Edits to an antibody Fv modelled against the NtrC response regulatory domain

The target was the response regulatory domain of the DNA-binding transcriptional regulator NtrC from Bradyrhizobium sp.

Target sequence: SILVADDDTAIRTVLNQALSRAGYEVRLTGNAATLWRWVSQGEGDLVITDVVMPDENAFDLLPRIKKMRPNLPVIVMSAQNTFMTAIRPSERGAYEYLPKPFDLKELITIVGRAL

Starting heavy and light chains, each numbered sequentially: VH: EVQLQQSGTVLARPGASVKMSCEASGYTFTDDFIHWLKKRPGQGLEWIGTIFPGNGDKSYNQRFKGKAKLTAVTSTSTAYMELSSLTNEDSAVYYCTRAPAGNPTLKLLDYWGQGTTLTVSS VL: DIQMTQTTSSLSASLGDRVTISCRASQDIYKYLTWYQQKPDGTVKLLIYYASKLHSGVPSRFSGSGSGTDYSLTISNLEQEDVANYFCQQSLREKLTFGGGTKLEIK

Co-folded model of the target and the binder:
């Protein structure tokens, strides 16, 4: 199952459609608190998350996810390279990166590779 | 050719409700988003919200929650916006627009309806 | 909220001129900037998306540039059909916001 976090309704709608059509089970949320709850309960085989959400900065959330579940793949969606620039070089290999804007073919490719 | 045909001018009294329509043609109505915008004289456009007719997903500008209600009827390819508890601040031109779902991060308003004028007066 | 500002509300130019219309965001919008043309009859066309990409069917005399908070639309070789109101839109956030517009006239 895939956990998706993005506060944008259009992105959640389209990702749900595209990933479901590709055969994946998807759970979607607009906030970091719900994503963290799912991850901490052991849910999900892959996380796809936006960097910016209304309740929490991804720079604090993502390291907690990797500390608790080091083998859980994480794809970060971000405008250009802002996430990679702000994260320490030693941590950049811990995440897959999907720059916005992206097309759905690119999304499906990176998801398949991560799983 | 893609077209969005909006319903005609509405005259209303304070406190009433109005439901305006946006009939889509020339594309698959359930494949893309419909956005609604408000334009008052002397002010820029204001985003009201969006609906995805394919599954009914919707989102509202916080300023319009409780004021606007978005719906869609797929059998007639028509989106609707209902405005309630009207005041003179609701007097405006209202537009519906299409945004393709193929790249949802760009929010491209590529086709626009002609606008519906609402006048609220005592 | 991201505020979009077009400080020039109207602009007058001659046929054949090159004109530049500016749009400023209250914070970095990472090129999530779209330009629209509204003709006097009310019809609206999308011109430029992602700050600089030309929408299908739009003449190449239109171009866009910018990054960060500052964006520009340039119209080269101005034609009579370019008489219109031009406004920008940010789409970094789901709550879309628009510039107030710049009306272009041919003198």
């Amino acid at each position: 199952s895939i956990l998706v976090a993005d506060d944008d309704t259009a992105i959640r709608t389209v990702l749900n459609q595209a990933l479901s059509r590709a055969g994946y089970e998807v759970r979607l949320t607009g906030n970091a608190a719900t994503l963290w709850r799912w991850v901490s309960q052991g849910e999900g085989d892959l996380v796809i998350t936006d960097v910016v959400m209304p309740d929490e900065n991804a720079f604090d959330l993502l390291p907690r996810i990797k500390k608790m579940r080091p083998n859980l793949p994480v794809i970060v969606m971000s405008a250009q390279n802002t996430f990679m620039t702000a994260i320490r070089p030693s941590e950049r290999g811990a995440y897959e990166y999907l720059p916005k804007p992206f097309d759905l073919k690119e999304l499906i490719t990176i998801v398949g590779r991560a799983l | 050719e893609v077209q969005l045909q909006q319903s005609g001018t509405v005259l209303a009294r304070p406190g009433a409700s109005v439901k305006m329509s946006c009939e889509a043609s020339g594309y698959t109505f359930t494949d893309d988003f419909i956005h609604w915008l408000k334009k008052r004289p002397g002010q820029g456009l204001e985003w009201i919200g969006t609906i995805f007719p394919g599954n009914g997903d919707k989102s509202y500008n916080q300023r319009f929650k409780g004021k606007a209600k978005l719906t869609a009827v797929t059998s007639t390819s028509t989106a609707y916006m209902e405005l309630s508890s009207l005041t003179n601040e609701d007097s405006a031109v209202y537009y519906c627009t299409r945004a393709p779902a193929g790249n949802p991060t760009l929010k491209l308003l590529d086709y626009w309806g002609q606008g519906t004028t609402l006048t609220v007066s005592s | 909220d991201i505020q979009m500002t077009q400080t020039t509300s109207s602009l007058s130019a001659s046929l054949g001129d090159r004109v530049t219309i500016s749009c400023r965001a209250s914070q970095d919008i990472y090129k999530y900037l779209t330009w629209y043309q509204q003709k006097p009859d009310g019809t609206v066309k999308l011109l430029i998306y992602y700050a600089s990409k030309l929408h299908s069917g739009v003449p190449s005399r239109f171009s866009g540039s910018g990054s960060g908070t500052d964006y520009s639309l340039t119209i080269s070789n101005l034609e009579q059909e370019d008489v219109a109101n031009y406004f920008c839109q940010q789409s970094l956030r789901e709550k879309l916001t628009f510039g107030g517009g710049t009306k272009l006239e041919i003198k």

However plausible, the structures and binding effects described here were computed, not measured.

Trial 1 introduced light p.Tyr50Phe. The predicted grip on the target neither tightened nor loosened. Both rings lay against target Pro101, suggesting that the hydroxyl added little. The starting design remained the running best.

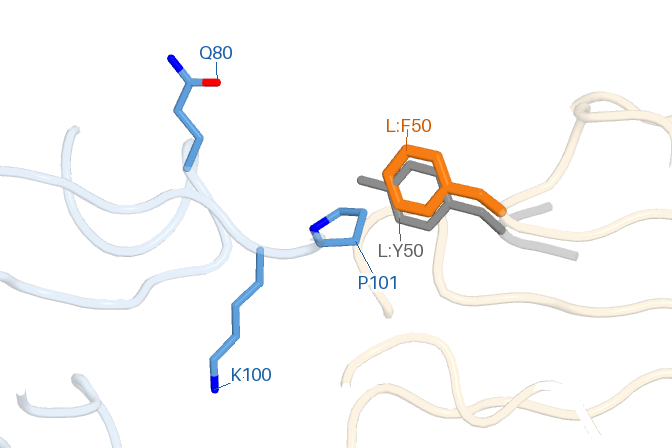
Light p.Tyr50Phe near target Gln80, Lys100 and Pro101, with the old side chain gray, the new one orange and target residues blue. Throughout, dashed lines are the polar contacts of just the one model drawn; the text counts only contacts that most of the models share.

Trial 2 combined heavy p.Leu106Gly and light p.Tyr30Met. Our calculations indicated that the pair disfavored complex formation, and it was dropped. Light Met30 kept the tyrosine's contact with target Ala79, but heavy Gly106 lost the leucine's packing on target Pro101 and only grazed Ala10 and Val14. The binder shifted: heavy Pro104 left target Ala10 and Val14 for Phe102, and heavy Thr105 left target Ile11. Removing the leucine may have unseated CDR-H3, although neither edit was tested alone.

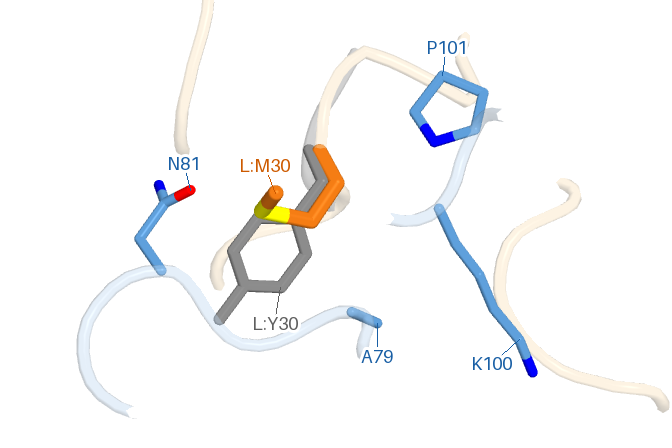
Light p.Tyr30Met near target Ala79, Asn81, Lys100 and Pro101, with the old binder laid onto the new pose.

Trial 3 paired heavy p.Phe33Leu with heavy p.Pro104Val. Predicted affinity improved over the running best, and both edits were carried forward. In CDR-H1, Leu33 kept the phenylalanine's contacts with target Ala10 and Val14 but gave up Thr13. In CDR-H3, Val104 covered target Ala10, Ile11 and Val14, as proline had. Elsewhere, heavy Asp31 gained a salt bridge to target Arg21, heavy Asp57 packed against target Thr13, and heavy Ala101 reached target Val14. The two aliphatic residues may together have let the loops settle more closely on this helix.

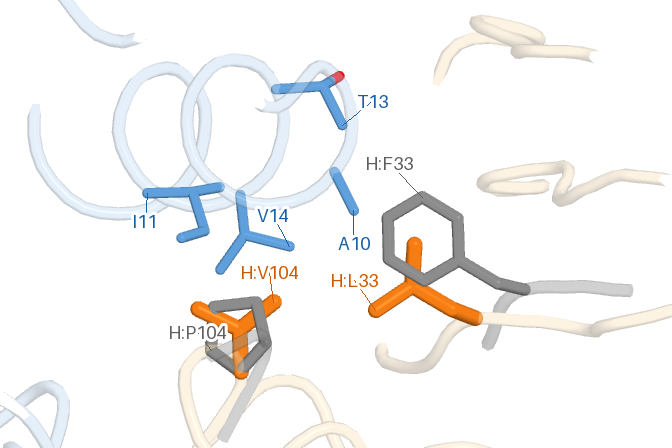
Heavy p.Pro104Val and p.Phe33Leu near target Ala10, Ile11, Thr13 and Val14.

Trial 4 applied light p.Tyr50Phe to the new running best. The variant was predicted to match it and was not kept. Either ring again rested on target Pro101, so the hydroxyl appeared dispensable in this background too.

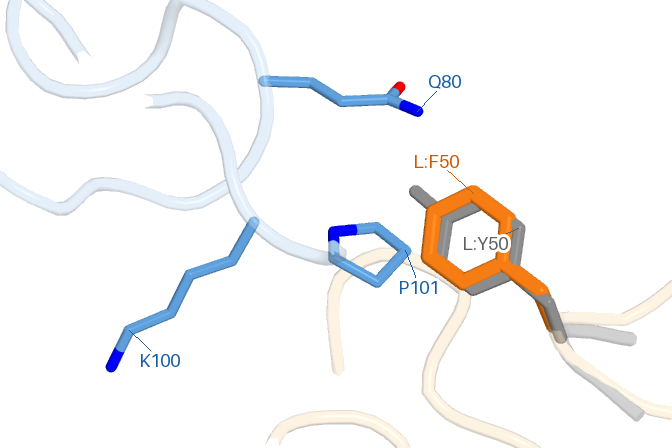
Light p.Tyr50Phe near target Gln80, Lys100 and Pro101.

Trial 5 combined heavy p.Val104Pro and heavy p.Thr105Gly. The modelled grip loosened, and the pair was discarded. Pro104 touched target Val14 and Phe102 but lost the valine's contacts with Ala10 and Ile11. Heavy Thr105 had packed against target Ile11, Lys100 and Phe102 and hydrogen-bonded to the Phe102 backbone, whereas glycine merely brushed Ile11. Heavy Asn103 picked up a bond to that backbone, which apparently could not offset the packing lost across both positions.

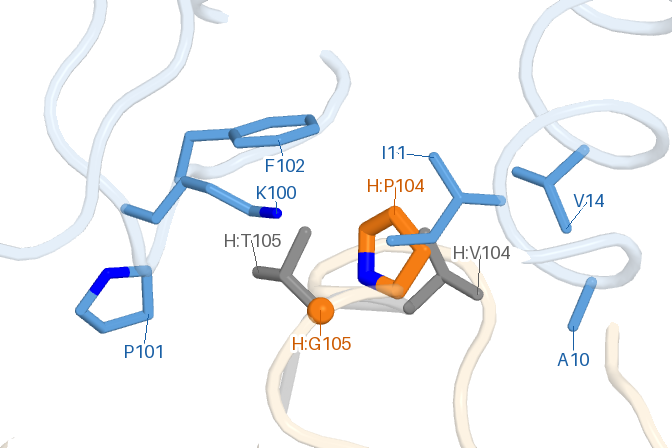
Heavy p.Val104Pro and p.Thr105Gly near target Ala10, Ile11, Val14, Lys100, Pro101 and Phe102.

Trial 6 introduced heavy p.Gly102Arg. Our calculations indicated that it favored complex formation, and it joined the running best. The glycine in CDR-H3 had offered only a backbone-to-backbone hydrogen bond with target Leu104. Arginine preserved this bond while packing against target Asp103 and forming a salt bridge with it. The gain plausibly came from placing a side chain on unused surface, though the contribution of charge was not isolated.

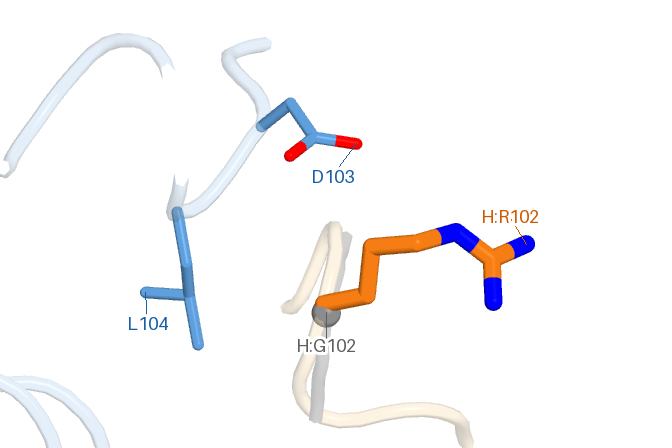
Heavy p.Gly102Arg near target Asp103 and Leu104.

Trial 7 introduced heavy p.Ala101Phe. The binder was predicted to underperform the running best by a wide margin and was set aside. Alanine had rested its methyl group on target Val14, but with phenylalanine no reliable binding arrangement emerged. The site probably lacked room for a ring.

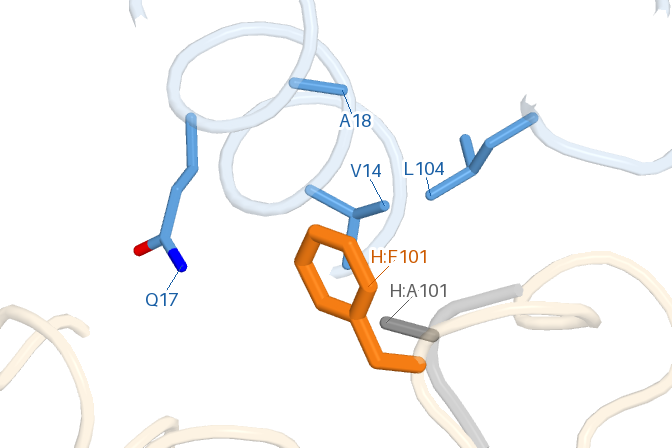
Heavy p.Ala101Phe near target Val14, Gln17, Ala18 and Leu104.

Trial 8 paired heavy p.Asp31Tyr with heavy p.Ala101Phe. The predicted grip loosened sharply, and neither edit was kept. Tyrosine removed the charge that had paired with target Arg21, phenylalanine again replaced the small contact on target Val14, and the complex could not be modelled with confidence. Because heavy Phe101 had done as much alone, the trial revealed little about heavy Tyr31.

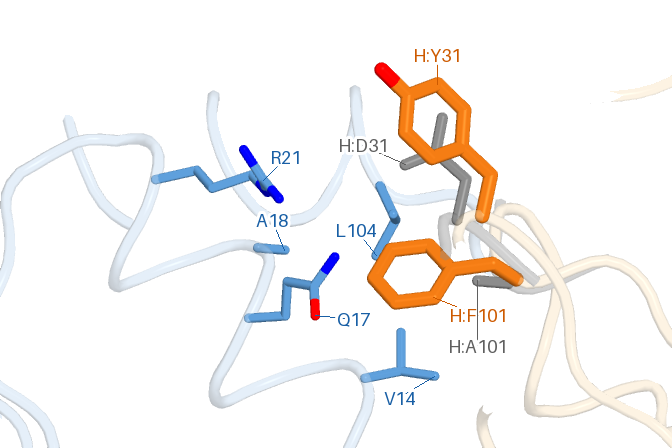
Heavy p.Ala101Phe and p.Asp31Tyr near target Val14, Gln17, Ala18, Arg21 and Leu104.

Trial 9 combined heavy p.Val104Ser and light p.Glu94Asn. Our calculations indicated that the pair strongly disfavored complex formation, and it was dropped. Heavy Val104 had covered target Ala10, Ile11 and Val14. Light Glu94, in CDR-L3, had hydrogen-bonded to the side chain and backbone of target Thr9, despite lying against the like-charged Asp8. The variant had no dependable placement. A polar serine on a hydrophobic patch, an asparagine too short for those bonds, or both could have been responsible.

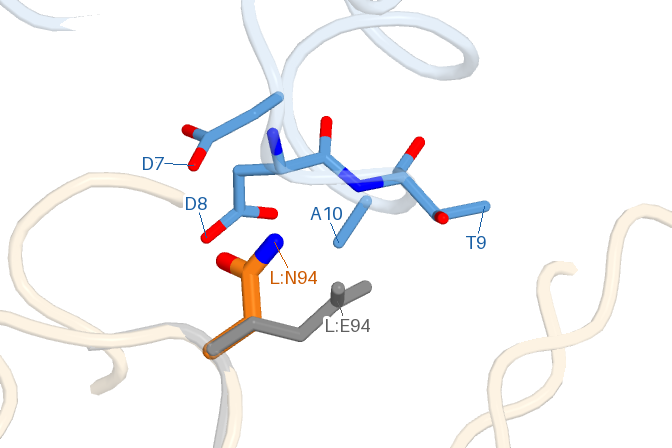
Light p.Glu94Asn near target Asp7, Asp8, Thr9 and Ala10, with the variant laid onto the earlier design's pose.

Trial 10 paired heavy p.Arg102Phe with light p.Tyr32Phe. Computed affinity improved over the running best, and both edits were carried forward. Heavy Phe102 gave up the salt bridge but spread its packing from target Asp103 to Leu104 and Lys105, keeping the backbone bond to Leu104. Light Phe32, in CDR-L1, lost the tyrosine's hydrogen bond to the target Lys100 backbone yet still lay against Ala79, Lys100 and Pro101. Neither polar interaction seemed essential, but the gain could not be assigned to one edit.

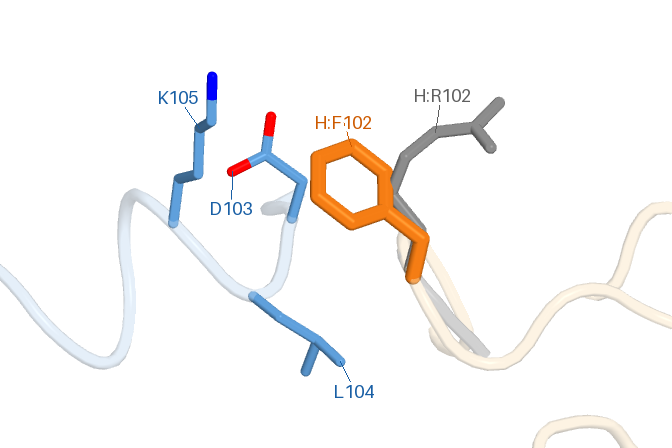
Heavy p.Arg102Phe near target Asp103, Leu104 and Lys105.

Trial 11 introduced heavy p.Phe52Tyr in CDR-H2. The binder was predicted to match the running best, which stayed unchanged. Tyrosine retained the packing on target Thr13, Val14 and Gln17 and added a hydrogen bond to Gln17. That bond may only have repaid the cost of stripping water from the two polar groups.

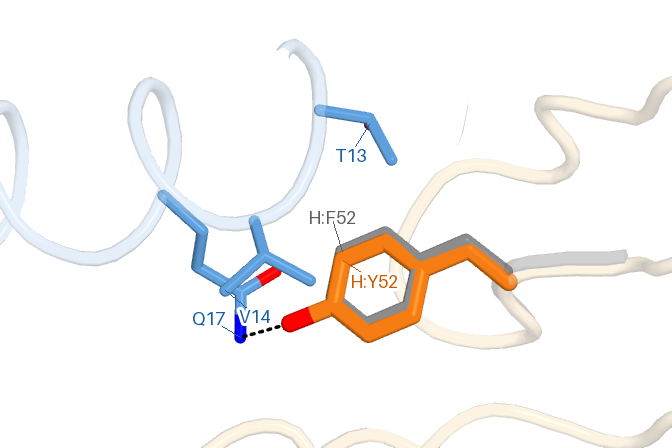
Heavy p.Phe52Tyr near target Thr13, Val14 and Gln17.

Trial 12 combined heavy p.Ser59Lys and heavy p.Leu106Asp. The modelled grip loosened greatly, and the pair was discarded. Ser59 had sat against target Thr9 and Leu106 against target Pro101, but the variant could not be placed reliably. Aspartate would be a poor partner for a nonpolar proline ring, and lysine might have crowded Thr9; these explanations were not separated.

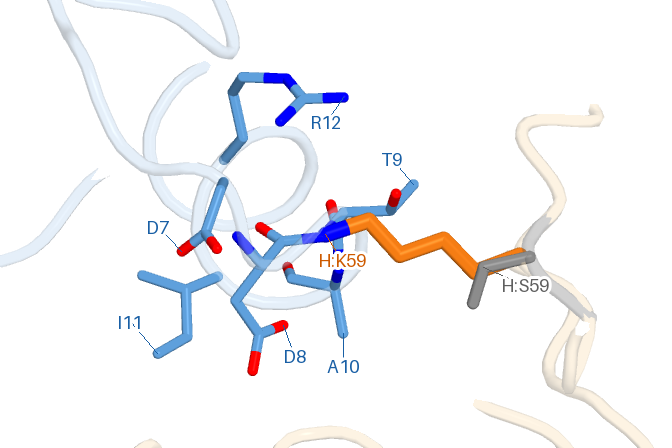
Heavy p.Ser59Lys near target Asp7 through Arg12, with the variant laid onto the earlier design's pose.

Trial 13 introduced light p.Phe32Glu. Our calculations indicated that it disfavored complex formation, so phenylalanine stayed. The ring had packed against target Ala79, Lys100 and Pro101, whereas glutamate only skimmed the first two and formed no salt bridge with the lysine. This site appeared to reward a broad ring face over a complementary charge.

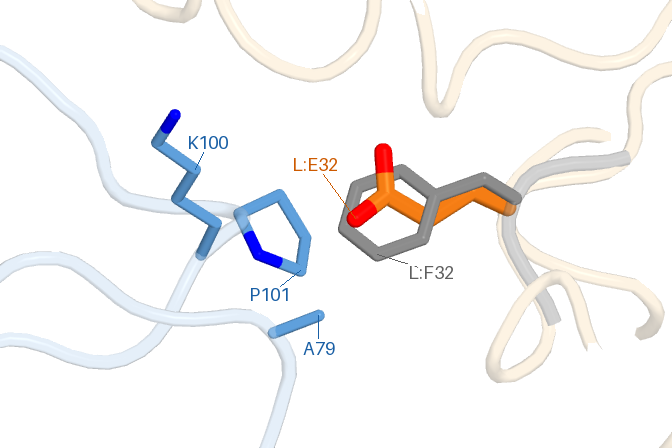
Light p.Phe32Glu near target Ala79, Lys100 and Pro101.

Trial 14 paired heavy p.Leu33Gly with light p.Glu94Gly. Predicted affinity diminished versus the running best, and neither edit was kept. Heavy Gly33 made no lasting contact where leucine had covered target Ala10 and Val14, and heavy Phe52 gained target Ala10 while losing Gln17. Light Gly94 lost the hydrogen bonds to target Thr9 and scarcely reached Asp8. Any relief from repulsion by Asp8 was apparently outweighed by the combined losses.

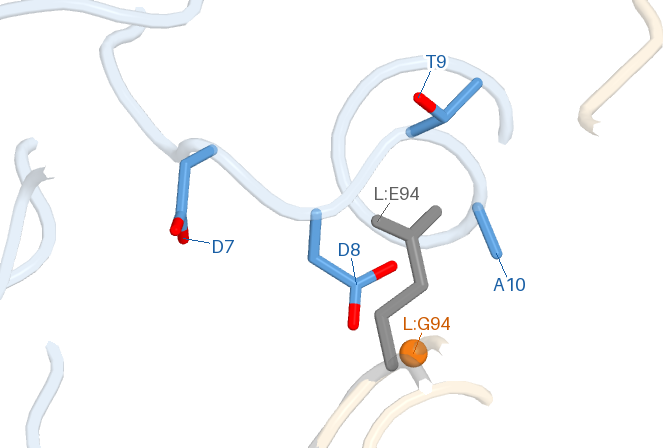
Light p.Glu94Gly near target Asp7, Asp8, Thr9 and Ala10.

Trial 15 combined heavy p.Asp31His and light p.Phe32Tyr. The binder was predicted to underperform the running best and was set aside. Heavy His31 packed against and hydrogen-bonded to target Arg21, replacing the aspartate's salt bridge. Light Tyr32 regained its bond to the target Lys100 backbone and kept the packing on Lys100 and Pro101, but lost Ala79. Either the weaker pairing with arginine or the reduced ring contact could have contributed.

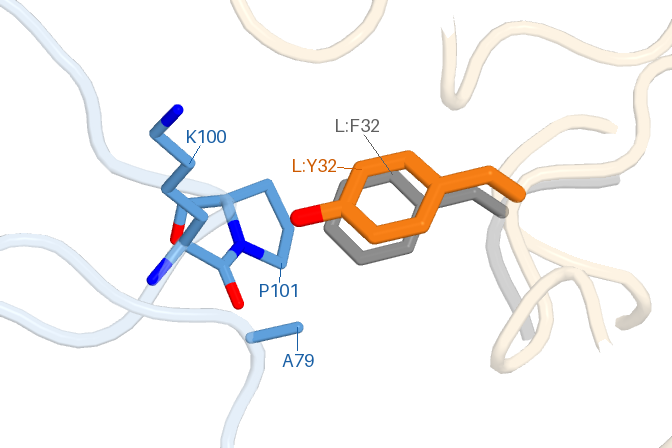
Light p.Phe32Tyr near target Ala79, Lys100 and Pro101.

Trial 16 paired heavy p.Ser59Gly with heavy p.Phe102Tyr. The predicted grip neither tightened nor loosened, and the running best stood. Gly59 retained only a trace of the serine's contact with target Thr9. Heavy Tyr102 exchanged packing on target Leu104 and Lys105 for a hydrogen bond to Asp103, still lying against Asp103 and bonding to the Leu104 backbone. The effects were presumably small or offsetting.

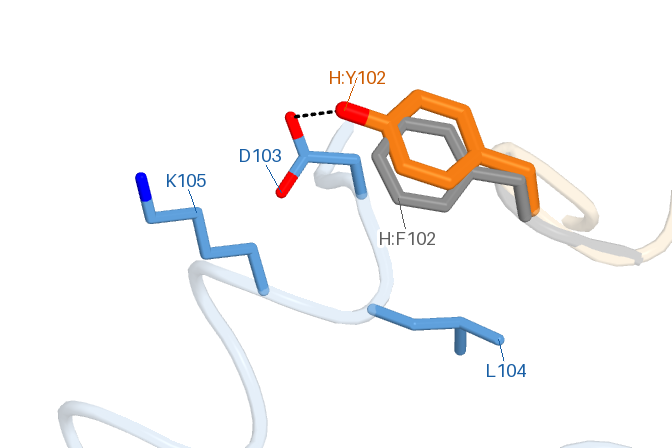
Heavy p.Phe102Tyr near target Asp103, Leu104 and Lys105.

Trial 17 combined heavy p.Lys58Asp and heavy p.Phe102Asp. Our calculations indicated that the pair was about neutral toward complex formation, and it was not adopted. Heavy position 58 hardly met target Thr9 with either side chain. Heavy Asp102 lost the ring's packing and sat near the like-charged target Asp103, although the backbone bond to target Leu104 persisted. These contacts did not explain why there was no penalty.

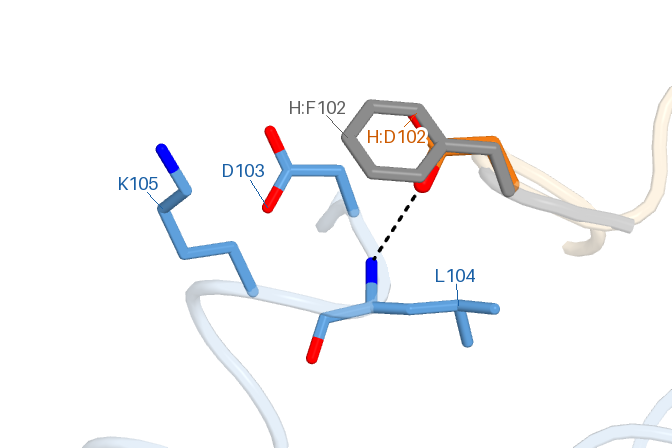
Heavy p.Phe102Asp near target Asp103, Leu104 and Lys105.

The overall best was the design from trial 10, carrying heavy p.Phe33Leu, p.Gly102Phe and p.Pro104Val and light p.Tyr32Phe. It had a confidently modelled interface and was predicted to bind far better than the starting design.

Final sequences: VH: EVQLQQSGTVLARPGASVKMSCEASGYTFTDDLIHWLKKRPGQGLEWIGTIFPGNGDKSYNQRFKGKAKLTAVTSTSTAYMELSSLTNEDSAVYYCTRAPAFNVTLKLLDYWGQGTTLTVSS VL: DIQMTQTTSSLSASLGDRVTISCRASQDIYKFLTWYQQKPDGTVKLLIYYASKLHSGVPSRFSGSGSGTDYSLTISNLEQEDVANYFCQQSLREKLTFGGGTKLEIK

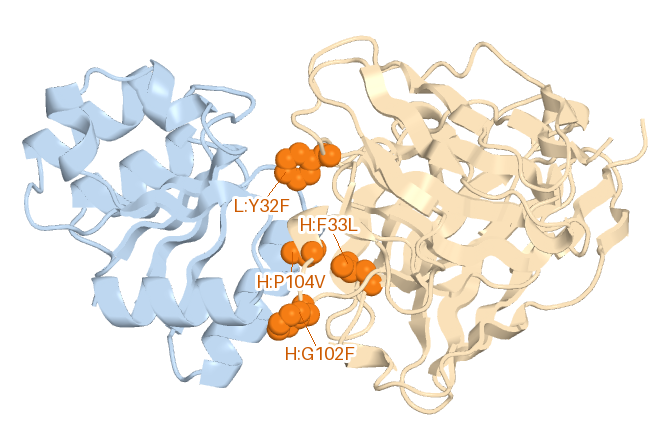
The whole final complex, with the target pale blue, the binder pale orange and side chains that differ from the start as orange spheres.

Overall, the predictions favored compact nonpolar residues on the target's Ala10, Ile11 and Val14 patch: leucine at heavy 33, valine at heavy 104 and the small alanine at heavy 101. Around target Lys100 and Pro101, they favored phenylalanine at light 32, threonine at heavy 105 and leucine at heavy 106. Either phenylalanine or tyrosine served at light 50 and heavy 52. Heavy 102 bonded through its backbone to target Leu104 in every form tried; arginine was favored over glycine, but no particular charge seemed necessary.

The favored design also retained polar contacts, none tested in isolation: heavy Asp31 with target Arg21, heavy Lys107 with target Asp8, heavy Asn55 and Asp57 with target Thr13, and light Glu94 with target Thr9. The predictions argued against a bulky ring at heavy 101 and glutamate at light 32. Less certainly, since these edits came in pairs, they argued against glycine at heavy 33, 105 or 106, serine at heavy 104, aspartate at heavy 106, lysine at heavy 59, and shortening light Glu94.